Client: The target is a Planctomycetota protein annotated "Recombination and DNA repair": MTSESPKSPEWTEREPESDPMRTAFVAAIEALRPGEVVSYGDVAARAGYPRRHRAVGQLLGASSDALPWWRVVYNDGRLPPVNPSLQEQRLLEEGVIMKRLRVLKSPLGRFAPALQSELVDPAQDL

The starting antibody Fv, numbered sequentially along each chain, is: VH: QVQLVQSGAEVKKPGASVKVSCKASGYTFRYSPIHWVRQAPGQGLEWMGRIYTENGKTKYAPRLQDRVTMTRDTSTSTVYMELSSLRSEDTAVYYCARREEFFDEFYWGQGTTVTVSS VL: DVVMTQSPLSLPVTLGQPASISCKSSQSLVYKDGNNYLHWFQQRPGQSPRRLIYKASNRDSGVPDRFSGSGSGTDFTLKISRVEAEDVGVYYCMQDLQFPYTFGQGTRLEIK

Predicted complex (target, then binder):
């Protein structure tokens, strides 16, 4: 007789919510406001787990209906290839400036025009 | 486990309004928008519009924008579609559909038959 | 509005034989990401629609591999390699590149 792990029902597919890293990622993403755009690495860093940016992506896939997933992009502003047309639509409606599926400028977050050193020259990216 | 349960069938006279409800369960009612699609008897599908559940912002098909209103009640996880100035050509089955946008998945209600007759 | 034109509108097929449905759009459905924003839906008698194929060629979860989509730009095809009794229904193409979203007229698939 072989030992088999109990199979969780399909309806309970999510990991237990007691995971402190998951809880911290959820809190960091939930705090994002309209027009606030950050990277996966920024979420991980804000949550206190700065090298765990891949885990942020996994969380978004598991919890996208509860989290403002479209506010999280790559560190250079590119949209991930999951659903870029719907993500761009959401970002444009929040006042984010886009070019070629890349965030150029946002009201808040990584791409905010605080002292302009973060901005990418749009003409150079064409 | 995702369910969208729509209100029951309606019979209306021309010139009246109808308000169809769509109650969501089995997911977090926040960032997955609700779309409305209708189907007249023997006809194809027509997209009517969508509503973001987190902020109530809407986008309507231009043919219907003067007569359609979509609203939501976050406390009951319910979306409403109201169509005014009904005509016989508005006789159709009206579907709500949740669009989970991260993976781009659709979950449909069972449909609501609206019959407009004099 | 982007007009979506399907052919044929009626498709009687012998059980076990292939079926093919054409969809043409009045404008290119290619987006900046290189994808075609054309989707295929199935509606069985008395049921709500169900998406089968997204972005021209990708099967949704749980869709049998006998269904395939192809095409680009304005010309798209849905194929069923071997039609089964459960495939009876109406098939719609739909674009969501531009508002309003628009569907083809539908293709009614029946077993001969």
């Amino acid at each position: 007789m072989t030992s088999e792990s109990p199979k969780s029902p399909e309806w309970t597919e999510r990991e237990p919510e007691s995971d402190p890293m998951r809880t911290a990622f959820v809190a960091a993403i939930e705090a994002l406001r309209p027009g606030e755009v950050v990277s996966y690495g920024d979420v991980a860093a804000r949550a206190g787990y700065p090298r765990r940016h891949r885990a942020v992506g996994q969380l978004l896939g598991a919890s996208s209906d509860a989290l403002p997933w479209w506010r999280v992009v790559y560190n250079d502003g590119r949209l991930p290839p999951v659903n870029p047309s719907l993500q761009e639509q959401r970002l444009l409606e929040e006042g984010v400036i886009m070019k070629r599926l890349r965030v150029l400028k946002s009201p808040l977050g990584r791409f905010a025009p605080a002292l302009q050193s973060e901005l990418v020259d749009p003409a150079q990216d064409l | 486990q995702v369910q969208l349960v729509q209100s029951g069938a309606e019979v209306k006279k021309p010139g009246a309004s109808v308000k169809v409800s769509c109650k969501a369960s089995g997911y977090t009612f926040r960032y997955s928008p609700i779309h409305w699609v209708r189907q007249a008897p023997g006809q194809g599908l027509e997209w009517m519009g969508r509503i973001y559940t987190e902020n109530g912002k809407t986008k309507y098909a231009p043919r219907l924008q003067d007569r359609v209103t979509m609203t939501r009640d976050t406390s009951t996880s319910t979306v409403y579609m109201e169509l005014s100035s009904l005509r016989s050509e508005d006789t159709a089955v009206y579907y709500c559909a949740r669009r989970e946008e991260f993976f781009d998945e659709f979950y449909w209600g069972q449909g609501t038959t609206v019959t407009v007759s004099s | 509005d982007v007009v979506m034109t399907q052919s044929p509108l009626s498709l009687p097929v012998t059980l076990g034989q292939p079926a093919s449905i054409s969809c043409k759009s009045s404008q290119s459905l290619v987006y900046k990401d290189g994808n075609n924003y054309l989707h295929w839906f199935q509606q069985r008698p008395g049921q709500s629609p169900r998406r089968l194929i997204y972005k021209a060629s990708n099967r949704d979860s749980g869709v049998p591999d006998r269904f395939s989509g192809s095409g680009s730009g304005t010309d798209f095809t849905l194929k069923i390699s071997r039609v089964e009794a459960e495939d009876v229904g109406v098939y719609y193409c739909m674009q969501d590149l531009q508002f309003p979203y628009t569907f083809g007229q539908g293709t009614r698939l029946e077993i001969k």

Consultant: Every structure and effect on binding here is a computed prediction, with nothing measured.

Client: The first trial is heavy-chain Y to L at position 52. The tyrosine rests against target R90 and E93 and hydrogen-bonds to E93. What happens?

Consultant: Predicted affinity is far lower. No reliable pose emerges, so blaming the lost ring or hydrogen bond is only an inference.

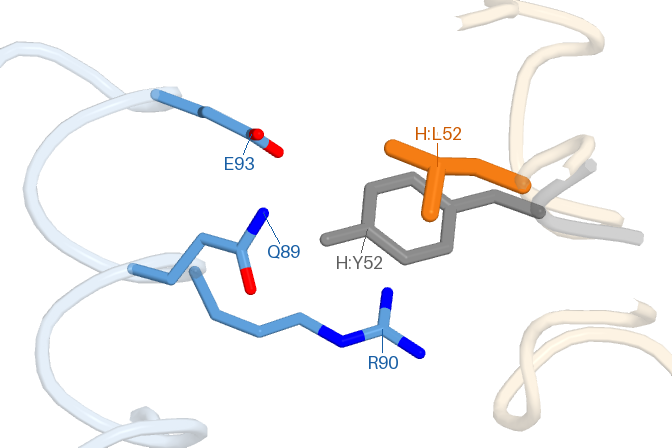
Heavy-chain Y (gray) to L (orange) at position 52, overlaid on the earlier pose, with target Q89, R90 and E93 in blue. In every panel, a dashed line is a polar contact in that particular model; the discussion ignores those that don't recur across predictions.

Client: What about heavy-chain R to T at position 30? The arginine forms a salt bridge with target E30 and hydrogen-bonds to A66's backbone.

Consultant: Computed binding goes down sharply. The antibody cannot be placed with confidence, but threonine, short and uncharged, probably cannot make those links.

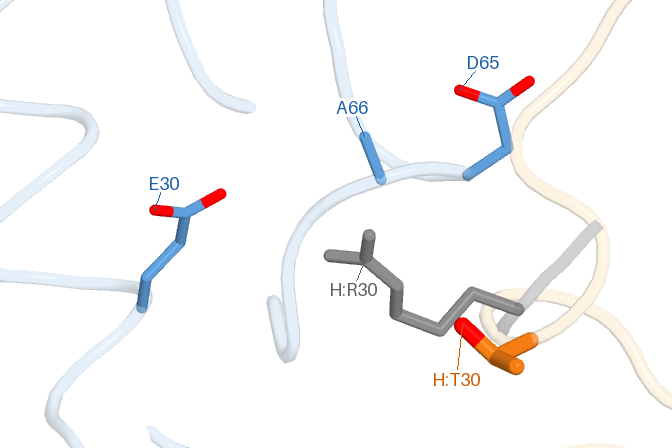
Heavy-chain R to T at position 30, overlaid on the earlier pose, with target E30, D65 and A66.

Client: And heavy-chain F to R at position 102, where the ring touches target L60, G61, S64, W69 and V82?

Consultant: This is predicted to boost binding and becomes the current lead. Arginine keeps those neighbors except G61 and hydrogen-bonds to L60's backbone. Its long stem seems to preserve the packing while its tip adds a polar anchor.

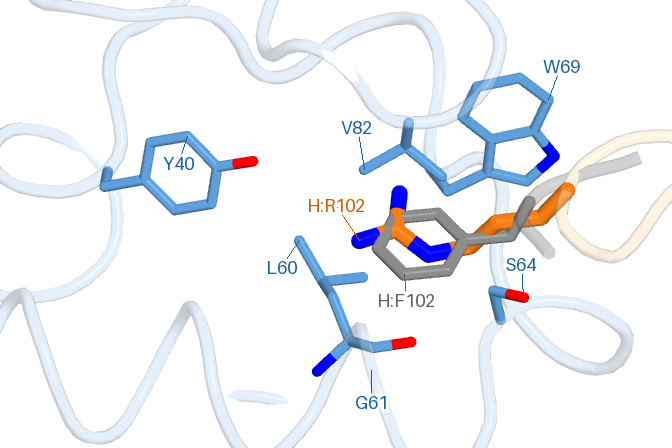
Heavy-chain F to R at position 102, with target L60, S64, W69 and V82.

Client: Light-chain K32 pairs with target E88 and leans on L101. How does K to W at position 32 fare?

Consultant: It is predicted to bind far worse, with no dependable pose. Losing the charge pair, adding a bulky ring, or both could be responsible.

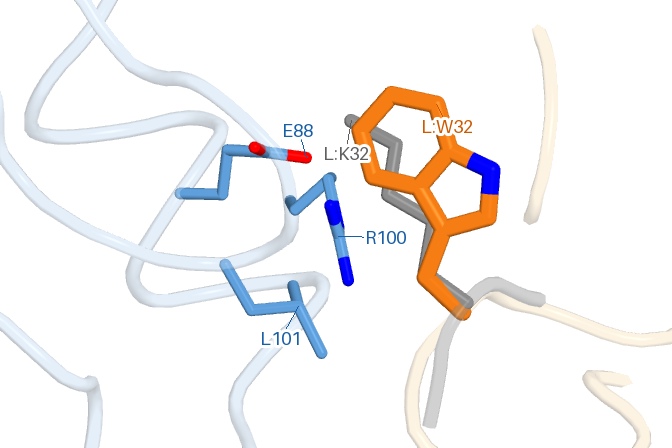
Light-chain K to W at position 32, overlaid on the earlier pose, with target E88 and L101.

Client: Next come heavy-chain F to H at position 103 and E to R at position 105. The phenylalanine touches target G61, while the glutamate has no stable target contact.

Consultant: Predicted affinity is higher, so both replacements join the current lead. Histidine hydrogen-bonds to target G61's backbone, which phenylalanine's ring cannot do, while the arginine finds no lasting partner. The new bond may help, but neither replacement is tested alone.

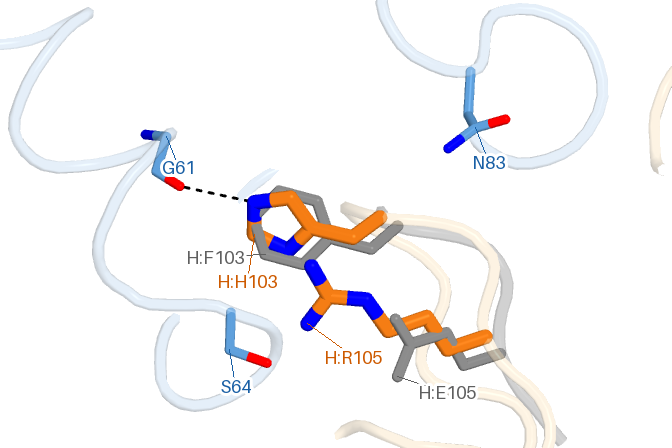
Heavy-chain F to H at position 103 and E to R at position 105, with target G61, S64 and N83.

Client: What of light-chain Y to L at position 37? The tyrosine lies against target S85.

Consultant: Computed binding goes up, and the current lead takes this replacement too. Leucine only grazes S85. Elsewhere, heavy-chain H103 hydrogen-bonds to target S64 in place of heavy-chain E100, and heavy-chain E54 switches its salt bridge from target R90 to R71, nearing the like-charged E94. The smaller side chain may let the interface settle differently.

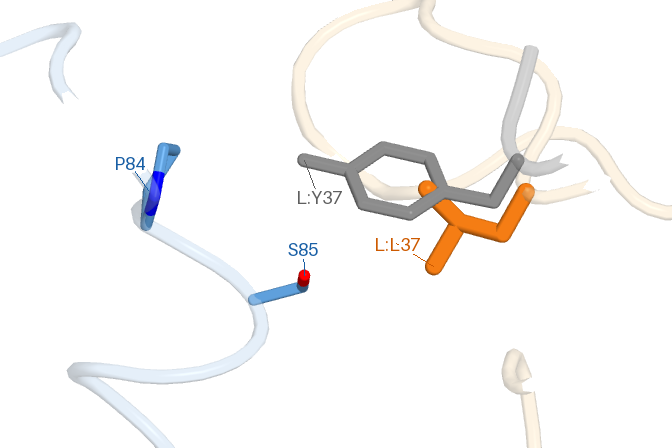
Light-chain Y to L at position 37, with target P84 and S85.

Client: Light-chain D33 sits against target P84. What does D to F at position 33 do?

Consultant: It is predicted to weaken binding. The ring contacts target L101 instead, apparently a poor exchange for a small, charged residue beside P84.

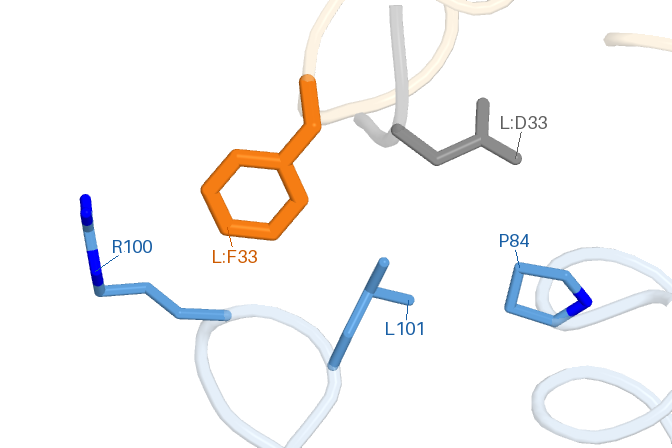
Light-chain D to F at position 33, with target P84 and L101.

Client: Consider heavy-chain R to T at position 99 with light-chain K to Y at position 55. The arginine touches target L86, and the lysine hydrogen-bonds to target N83.

Consultant: Together they are predicted to diminish binding greatly. Tyrosine keeps the N83 bond, but threonine loses L86 and only brushes target D65. New polar links elsewhere do not compensate. Lost packing or the removal of two positive charges may matter, though the replacements' effects cannot be separated.

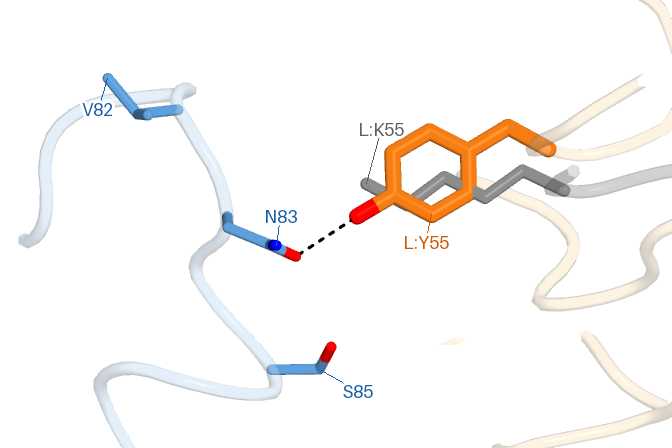
Light-chain K to Y at position 55, with target V82, N83 and S85.

Client: And heavy-chain E to S at position 100? The glutamate contacts target S64 and D65, bonding to D65's backbone while near its negative charge.

Consultant: Predicted affinity is about the same, and the current lead stays. Serine hardly reaches D65, so relief from repulsion perhaps offsets the lost contacts.

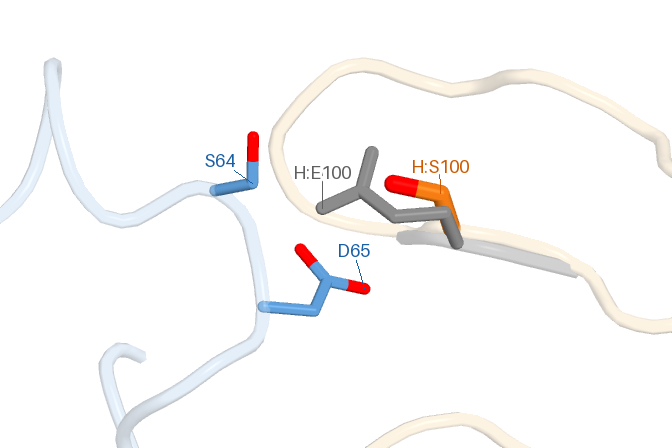
Heavy-chain E to S at position 100, with target S64 and D65.

Client: Take heavy-chain T to F at position 28 with E to A at position 101. The threonine touches target A66. The glutamate pairs with target R90, touches L86 and lies near D65's like charge, while its backbone bonds to D65 and N83.

Consultant: This variant is predicted to bind worse. The pose shifts, with phenylalanine against target D65 and A66. Alanine keeps the backbone bonds and touches target W69 and L86, but cannot pair with R90. That loss may contribute, although heavy-chain E54 takes up R90 and either replacement could be responsible.

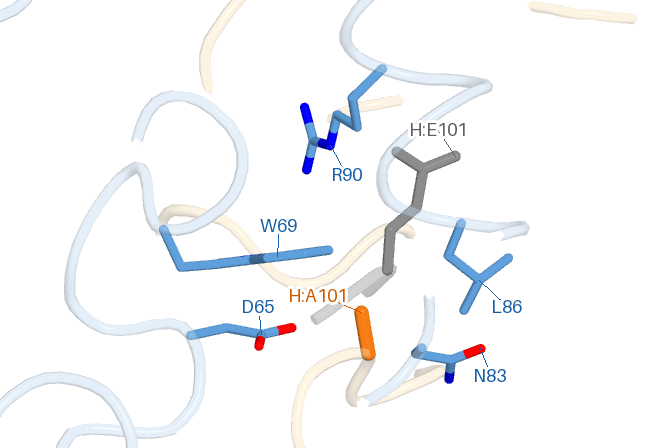
Heavy-chain E to A at position 101, with target D65, W69, N83, L86 and R90.

Client: How about heavy-chain E to V at position 101 with R to F at position 102? The outgoing side chains bond to target R90 and L60's backbone, respectively.

Consultant: Computed binding goes down. Valine touches target W69 and L86, and phenylalanine resumes its original packing, but both polar links disappear. This fits the earlier preference for arginine, though valine's share is unknown.

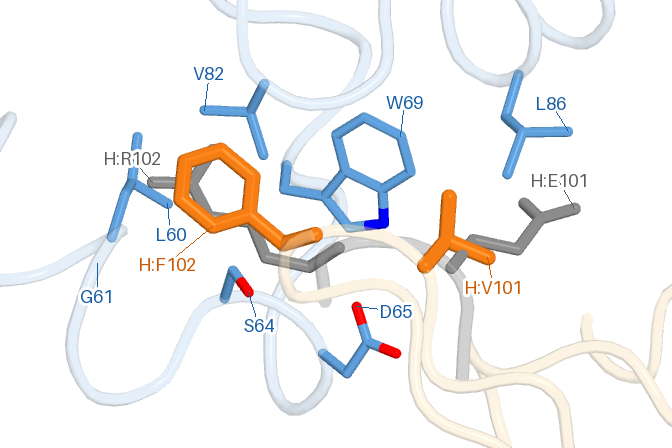
Heavy-chain E to V at position 101 and R to F at position 102, with target L60, W69, V82 and L86.

Client: Back at the aspartate beside target P84, what about light-chain D to L at position 33?

Consultant: Predicted affinity is lower. Like phenylalanine, leucine moves to target L101, and some heavy-chain contacts with target S64 and D65 vanish. Hydrophobic bulk seems unsuited here.

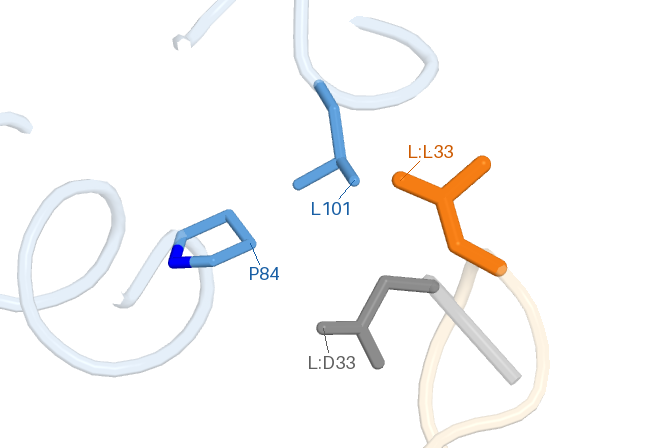
Light-chain D to L at position 33, with target P84 and L101.

Client: And heavy-chain E to W at position 101 alone, replacing the partner of target R90 and L86?

Consultant: That is predicted to diminish binding. Tryptophan keeps the backbone bonds and lies against target W69, V82 and N83, leaving L86 and R90. Every variant at this position gives up glutamate's salt bridge, suggesting that packing cannot substitute for it.

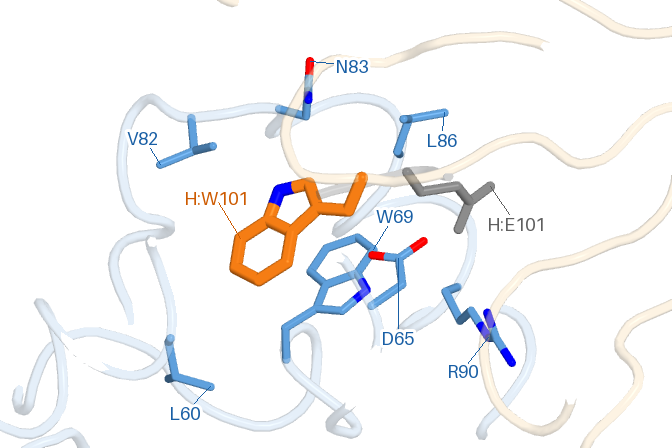
Heavy-chain E to W at position 101, with target W69, V82, N83, L86 and R90.

Client: What does heavy-chain Y to L at position 52 do in the current lead, where the tyrosine rests on target R90 and E93?

Consultant: Computed binding is essentially unchanged, so tyrosine stays. Leucine touches only R90. Here the tyrosine already lacks its starting hydrogen bond to E93, which, along with support elsewhere, may explain why a once costly replacement is tolerated.

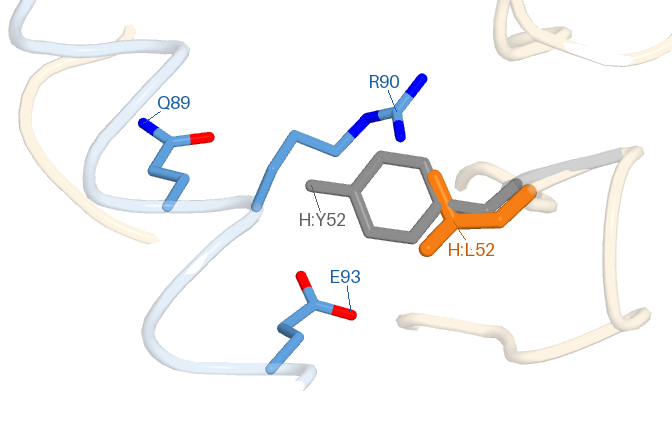
Heavy-chain Y to L at position 52, with target Q89, R90 and E93.

Client: Which design ranks highest overall?

Consultant: The one from the sixth trial, predicted to bind far better than the start. It carries heavy-chain R102, H103 and R105 and light-chain L37: VH: QVQLVQSGAEVKKPGASVKVSCKASGYTFRYSPIHWVRQAPGQGLEWMGRIYTENGKTKYAPRLQDRVTMTRDTSTSTVYMELSSLRSEDTAVYYCARREERHDRFYWGQGTTVTVSS VL: DVVMTQSPLSLPVTLGQPASISCKSSQSLVYKDGNNLLHWFQQRPGQSPRRLIYKASNRDSGVPDRFSGSGSGTDFTLKISRVEAEDVGVYYCMQDLQFPYTFGQGTRLEIK

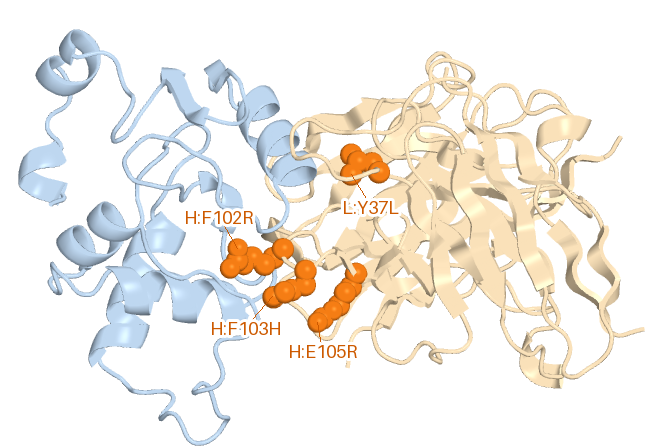
The whole final complex, with the target pale blue, the binder pale orange and side chains differing from the start as orange spheres.

Client: What does this target want from a binder?

Consultant: The predictions favor a heavy-chain loop that combines packing with polar bonds: glutamate at 101 for target R90, arginine at 102 across target W69 and V82 to L60's backbone, and possibly histidine at 103 for target G61 and S64. On the light chain, they favor lysine at 32 for target E88, aspartate at 33 beside target P84, and leucine over tyrosine at 37.

Heavy-chain Y31 covers target D65 to P68, and heavy-chain R50 pairs with target E93, though neither is varied. Heavy-chain R30 and Y52 matter at the start, but the final design shows no steady R30 contact and tolerates leucine at 52 or serine at 100.

The predictions argue against hydrophobic replacements at light-chain 32 and 33 or heavy-chain 101, and against replacing heavy-chain R99 and light-chain K55 together.